# Changes to a minibinder against CopZ

The target is the copper resistance protein CopZ from Enterococcus.

Target sequence: MEKTVEMAGLSCEGCAANVRERFEAVAGVQSVSIDLSRKTATVTSDQVVDKAALDQALADTKYKIVNELA

Starting minibinder: SSYIIMYGRMPMKDKNGEEVTVKYYADIYEKNGKWYIFYKYVIKSNKEYKFKKSKISKKSTSEIIKEFKKEIKKEIKKELNQ

Modelled complex:
Amino acid sequence: MEKTVEMAGLSCEGCAANVRERFEAVAGVQSVSIDLSRKTATVTSDQVVDKAALDQALADTKYKIVNELA
Amino acid sequence: SSYIIMYGRMPMKDKNGEEVTVKYYADIYEKNGKWYIFYKYVIKSNKEYKFKKSKISKKSTSEIIKEFKKEIKKEIKKELNQ
């Protein structure tokens, strides 16, 4: 499956790398891409990954998911 | 202009049929109508391959990512079968 979310708090390359690292640790995630221009993150997974799982991966950070996209 | 940072894992099989998980990392960006892709992949923890390539293309961000994933999978498969 593939899920794309819109992010807040992505202000720099280091921020993108941190978010990528956190999402890649979520169970079943096989790829993570961060588009800094659009402030979006896309994950692909062999399991269902919902917004709650991604929110939990960001729980102790300044990064927030502000929208789920198609 | 777009700037994309990505990570992926691909479970694949080597020439002996043994399962190998290959990790890849990429920085992908567009400048002056051209896509630049800086990438590396790691087969087992001890062997790292580093590459860069560029493409003259009006492809969308989504299209360039899909094309890159397809191409790197072919490249890694060829490497695993040597």

All structures and binding effects here are computed, not measured, and may be mistaken.

## Y3F and T61S

Binder Y3, on the first strand, lies against target E13 and L36 and pairs its backbone with L36. Helical T61 only grazes target D35 and R38.

Predicted binding is improved, and this mutant becomes the reference. F3 and S61 keep their predecessors' contacts. Binder I5 gains target A16 and A17 and binder R9 settles against target Q30, while binder S1 loses a hydrogen bond to target S37. Removing the hydroxyl may let the strand seat more closely, though either change could be responsible.

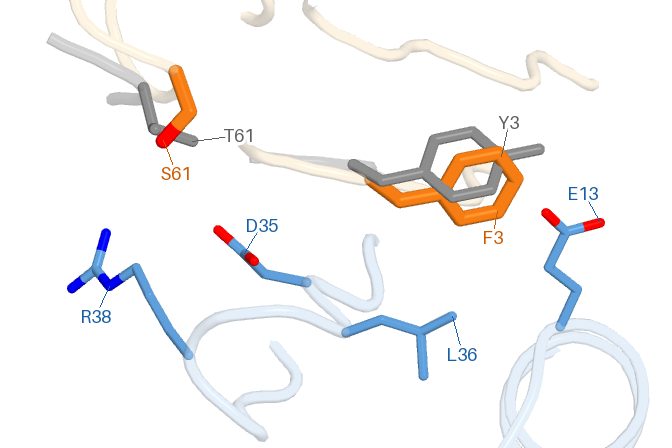
Y3F and T61S beside target E13, D35, L36 and R38, with old side chains gray, new ones orange and target residues blue. The close-ups each come from a single predicted structure, whose polar contacts are dashed; a bond that most other predictions lack is treated as absent in the text.

## Y7N and Y25D

Binder Y7 rests on R20 and E24 of the target helix and pairs its backbone with target V32. Y25, on the binder's second strand, also leans on R20.

The calculation strongly disfavors the pair and finds no reliable complex. Small polar side chains probably cannot replace the broad surface that the rings offer the arginine.

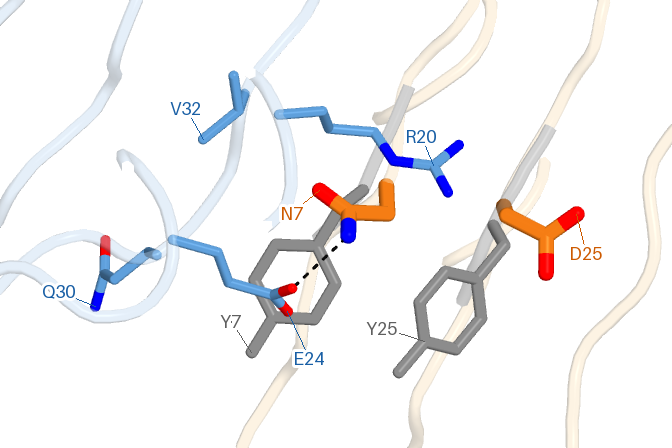
Y7N and Y25D with target R20, E24, Q30 and V32.

## I5R and R9Y

Binder I5 nestles among target E13, A16, A17 and R20, its backbone bonded to I34. Binder R9 meets target Q30 through both backbone bonding and packing.

Predicted binding is sharply reduced, with no dependable placement. An arginine at position 5 would bring bulk and positive charge next to target R20, a plausible cause, though R9Y may contribute.

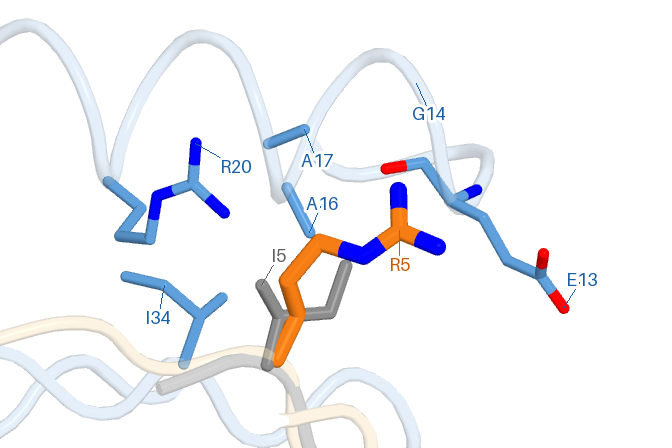
I5R, overlaid on the earlier design's pose, among target E13, A16, A17, R20 and I34.

## M6T and Y7H

Binder M6 lies against target S33, and its neighbor Y7 covers target R20 and E24.

Together the changes are predicted to be very harmful, and the binder's position becomes uncertain. Histidine keeps a ring, but perhaps one too small and polar to span those helix residues. Threonine also has less reach than methionine.

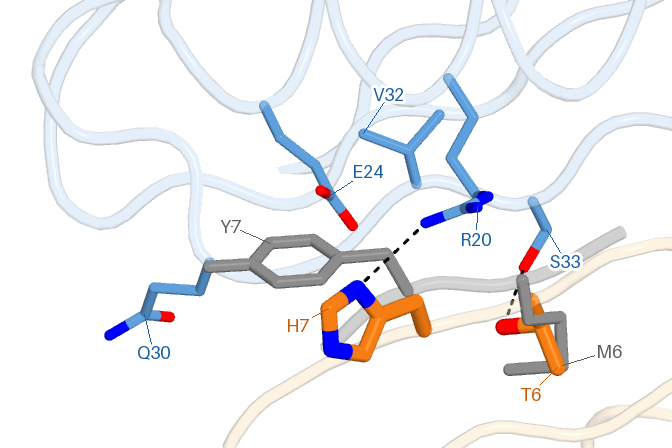
M6T and Y7H near target R20, E24, V32 and S33.

## I5R and R9N

Arginine again replaces binder I5 beside target A16, A17 and R20, while asparagine replaces R9 opposite target Q30.

This mutant is heavily disfavored by the calculation and has no credible docking. The shared I5R is a natural suspect, but both mutants carrying it also lose R9, so its effect is not isolated.

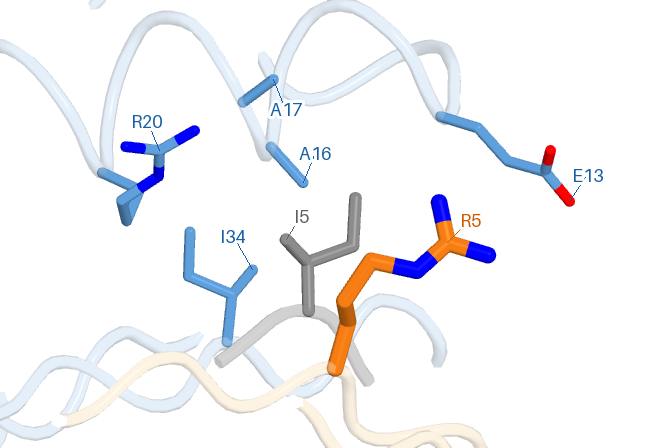
I5R with target E13, A16, A17, R20 and I34.

## S2R and I4M

Near the start of the binder's first strand, S2 brushes target S37 and I4 sits against target D35.

The pair is predicted to impair binding severely, leaving no trustworthy arrangement. Losing a β-branched residue may loosen the strand, and the added arginine could be repelled by target R38.

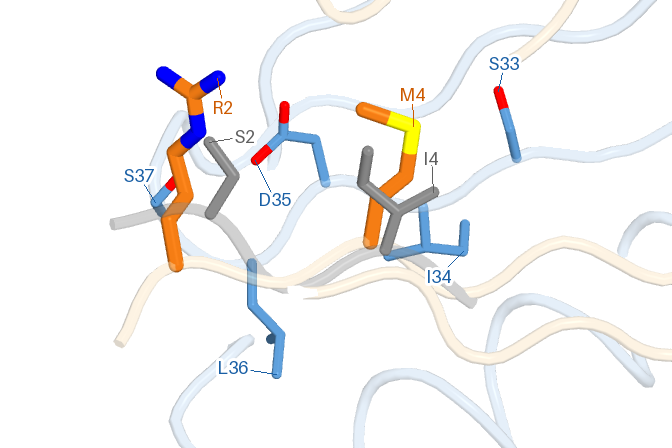
S2R and I4M, overlaid on the earlier design's pose, beside target S33, I34, D35, L36 and S37.

## Y7W and R9K

These changes enlarge the binder ring that covers target R20 and E24, and exchange one basic residue for another opposite target Q30.

Predicted binding is essentially unchanged, and the reference stays. W7 keeps the old contacts, extends to target Q30, S31 and V32, and hydrogen-bonds to E24. K9 behaves like R9. However, binder I5 loses target A17 and R20, and binder Y25 also leaves R20, so gains and losses may cancel.

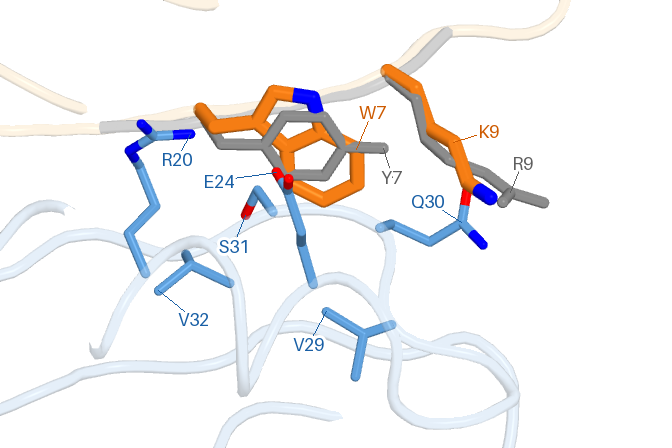
Y7W and R9K with target R20, E24, Q30, S31 and V32.

## Y25K and K69L

Binder Y25 leans on target R20, and K69, in the binder's helix, donates a hydrogen bond to target S31.

Here predicted binding is reduced. Neither new residue holds a lasting contact. Binder I5 slips from target A17 and R20, and binder Y7 from target E24, although binder S1 regains S37. Lysine is probably a poor neighbor for the positive R20, and leucine's side chain cannot hydrogen-bond.

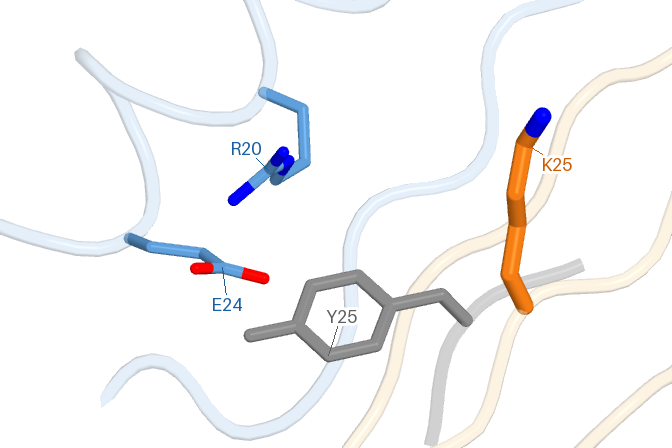
Y25K near target R20 and E24.

## F3L and S61K

Binder F3 lies against target E13 and L36, while S61 skims target D35 and R38.

The calculation weighs heavily against this mutant and cannot place it with confidence. Leucine is hydrophobic but lacks the flat face of a ring, which may matter here. The lysine also adds positive charge near target R38.

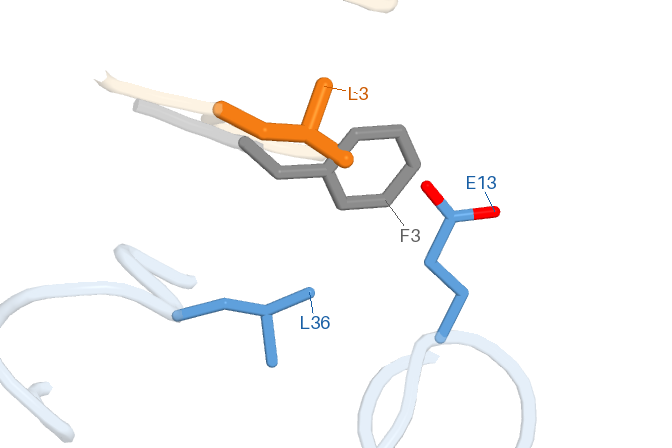
F3L beside target E13 and L36.

## F3L and Y24H

Leucine again replaces the binder ring at target E13 and L36, now alongside a change to second-strand Y24, which has only glancing contact with target S31.

A large reduction in binding is predicted, with no well-defined complex. Similar results with different partners point toward F3L, although Y24H could separately disturb the binder's fold.

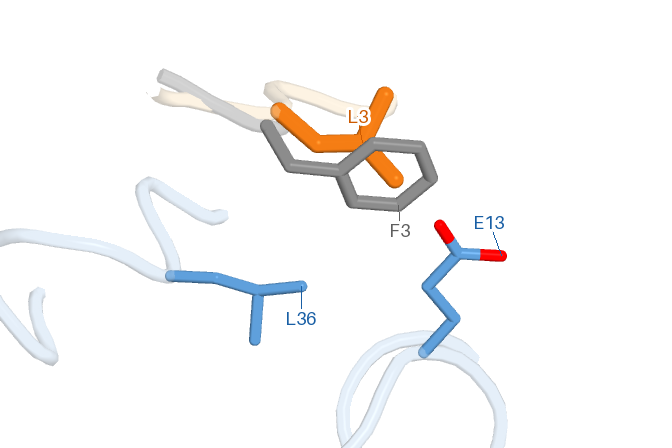
F3L with target E13 and L36.

## S1A and R9A

Binder S1, at the chain's tip, hardly reaches target S37. Binder R9 pairs with target Q30 and rests against it.

These changes are predicted to be very harmful, and no convincing binding mode emerges. Alanine can still make backbone hydrogen bonds, so the long side chain at position 9 may matter, consistent with lysine being tolerated there. S1A cannot be excluded.

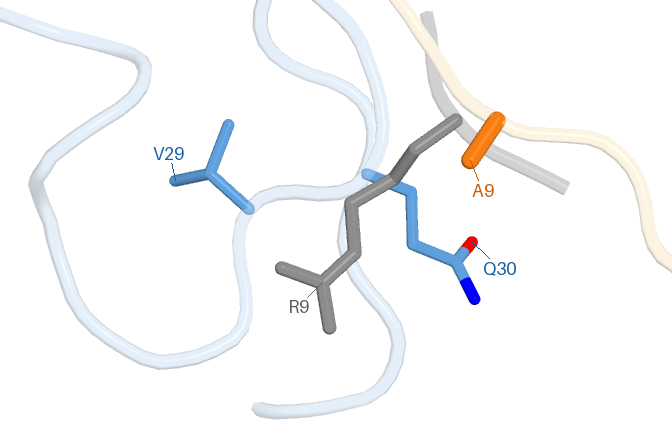
R9A near target V29 and Q30.

## P11G and Y24F

Both binder residues are peripheral, with P11 just reaching target Q30 and Y24 just reaching target S31.

The mutant is disfavored by the calculation. Neither replacement stays in contact, and binder I5 loses target A16, A17 and R20. The effect looks indirect, perhaps because glycine makes the strand more flexible or because the tyrosine hydroxyl supports the fold.

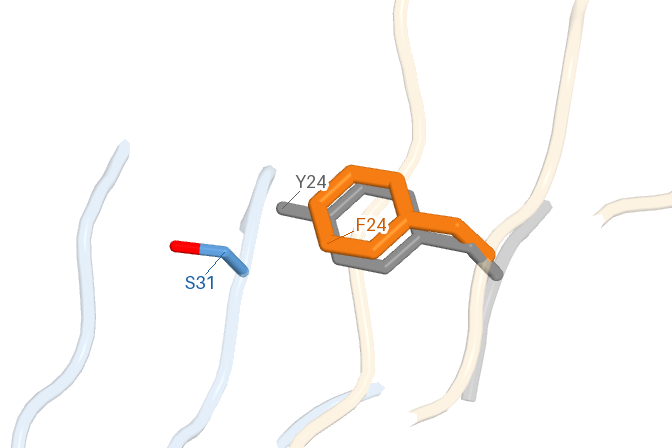
Y24F near target S31.

## F3Y and I4V

The first change restores the hydroxyl to the binder ring against target E13 and L36. The second shortens binder I4, which sits on target D35.

This combination is predicted to impair binding. Both residues keep their contacts, and the backbones of binder Y3 and S1 bond to target S37. Farther along, binder I5 loses target A17, R9 its packing against target Q30, and Y25 its hold on target R20. This partly reverses the first mutant's gains, suggesting a preference for phenylalanine, though I4V clouds the comparison.

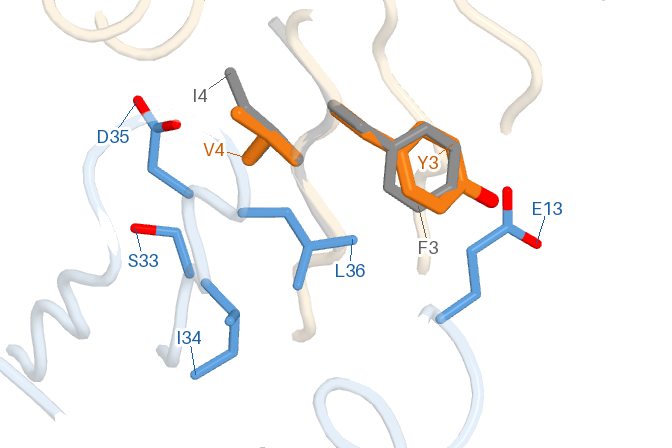
F3Y and I4V with target E13, I34, D35 and L36.

## I5T and Y25W

Binder I5 occupies the patch formed by target E13, A16, A17 and R20, and binder Y25 also touches R20.

Predicted binding is greatly improved, making this the new reference. T5 keeps the backbone pairing with target I34, fits against A16, R20 and I34, and hydrogen-bonds to R20. W25 only skirts target R20 and E24. Binder Y29 now lies against target E13 and hydrogen-bonds to it, while binder R9 loses its packing on Q30.

Threonine keeps the strand-friendly branching of isoleucine in a smaller side chain with a hydroxyl, which probably suits this partly polar patch. The contacts point to T5, but W25 may help by reshaping the binder's sheet.

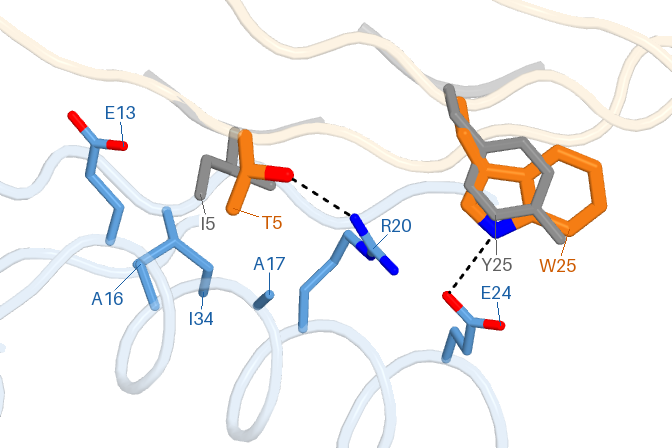
I5T and Y25W among target E13, A16, A17, R20, E24 and I34.

## F3K and Y7W

In the new reference, binder F3 touches target E13, A16 and L36, and binder Y7 still covers target R20 and E24.

Predicted binding is reduced. K3 forms a salt bridge with E13 but gives up A16. W7 again spreads along the target, from V29 to V32, and hydrogen-bonds to E24. Meanwhile, binder Y29 loses E13 and T5 its packing against R20. Since Y7W was part of a harmless pair earlier, F3K is the likelier cause, with an exposed salt bridge perhaps repaying too little for the lost ring.

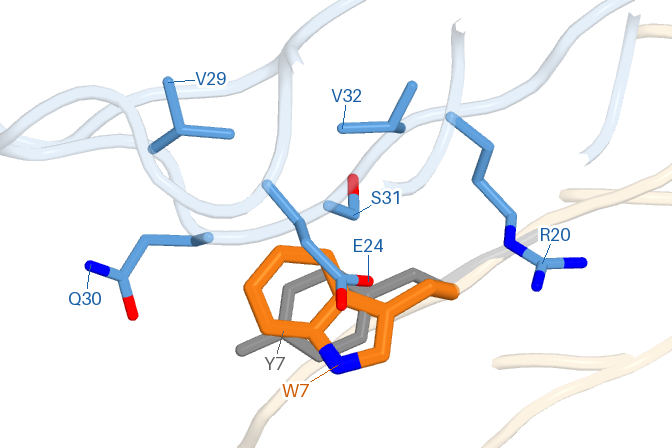
Y7W with target R20, E24, V29, Q30, S31 and V32.

## M6F and D27I

Binder M6 rests on target S33, and D27, on the second strand, lies at the fringe of target R20.

The calculation strongly disfavors this mutant and gives no reliable placement. A rigid ring may fit poorly where methionine can flex, and D27I removes a negative charge near R20. The contacts do not settle which matters.

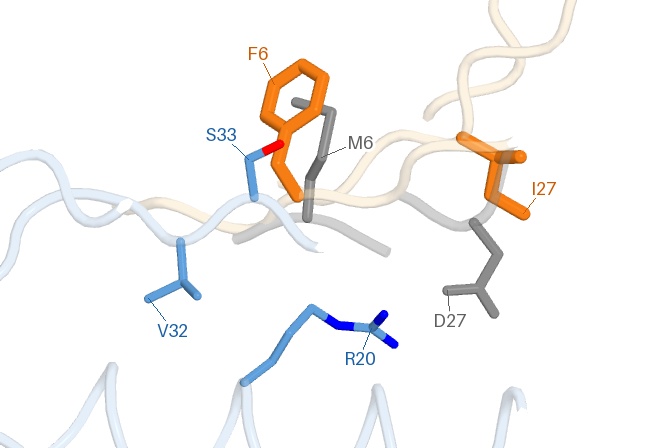
M6F and D27I near target R20, V32 and S33.

## The final design

The best design carries Y3F, I5T, Y25W and T61S. Its predicted binding is much improved over the start, and its interface is modelled with confidence.

Final sequence: SSFITMYGRMPMKDKNGEEVTVKYWADIYEKNGKWYIFYKYVIKSNKEYKFKKSKISKKSSSEIIKEFKKEIKKEIKKELNQ

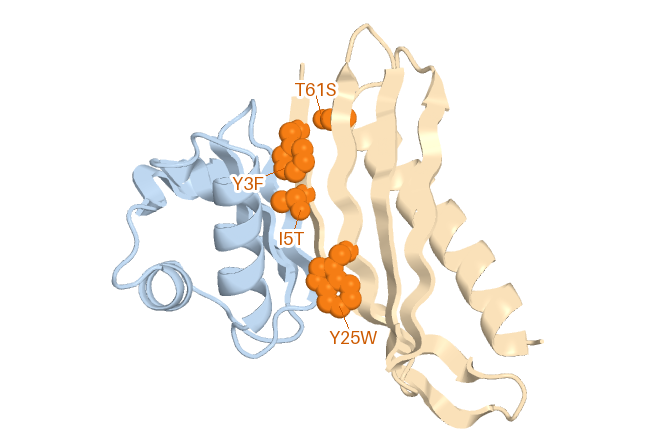
The final complex, with the target pale blue, the binder pale orange and side chains that differ from the start as orange spheres.

## What CopZ wants from a binder

The predictions favor a strand that extends the target's sheet, with binder positions 3, 5, 7 and 9 pairing through their backbones with target L36, I34, V32 and Q30.

Along that strand, they favor an aromatic ring at position 3, apparently best phenylalanine, against target E13, A16 and L36. Position 5 suits a compact branched residue, with threonine able to hydrogen-bond to target R20. Position 7 calls for a large aromatic, tyrosine or tryptophan, over target R20 and E24, and position 9 for a long basic side chain. Binder I4 and M6, against target D35 and S33, are best retained. On the second strand, the calculation favors an aromatic at position 25 and Y29 against target E13.

The predictions argue against replacing the rings at 3 and 7 with smaller or charged residues, putting positive charge near target R20, or assuming that peripheral residues are free to change. Because every change was made as part of a pair, these preferences for single positions remain inferences.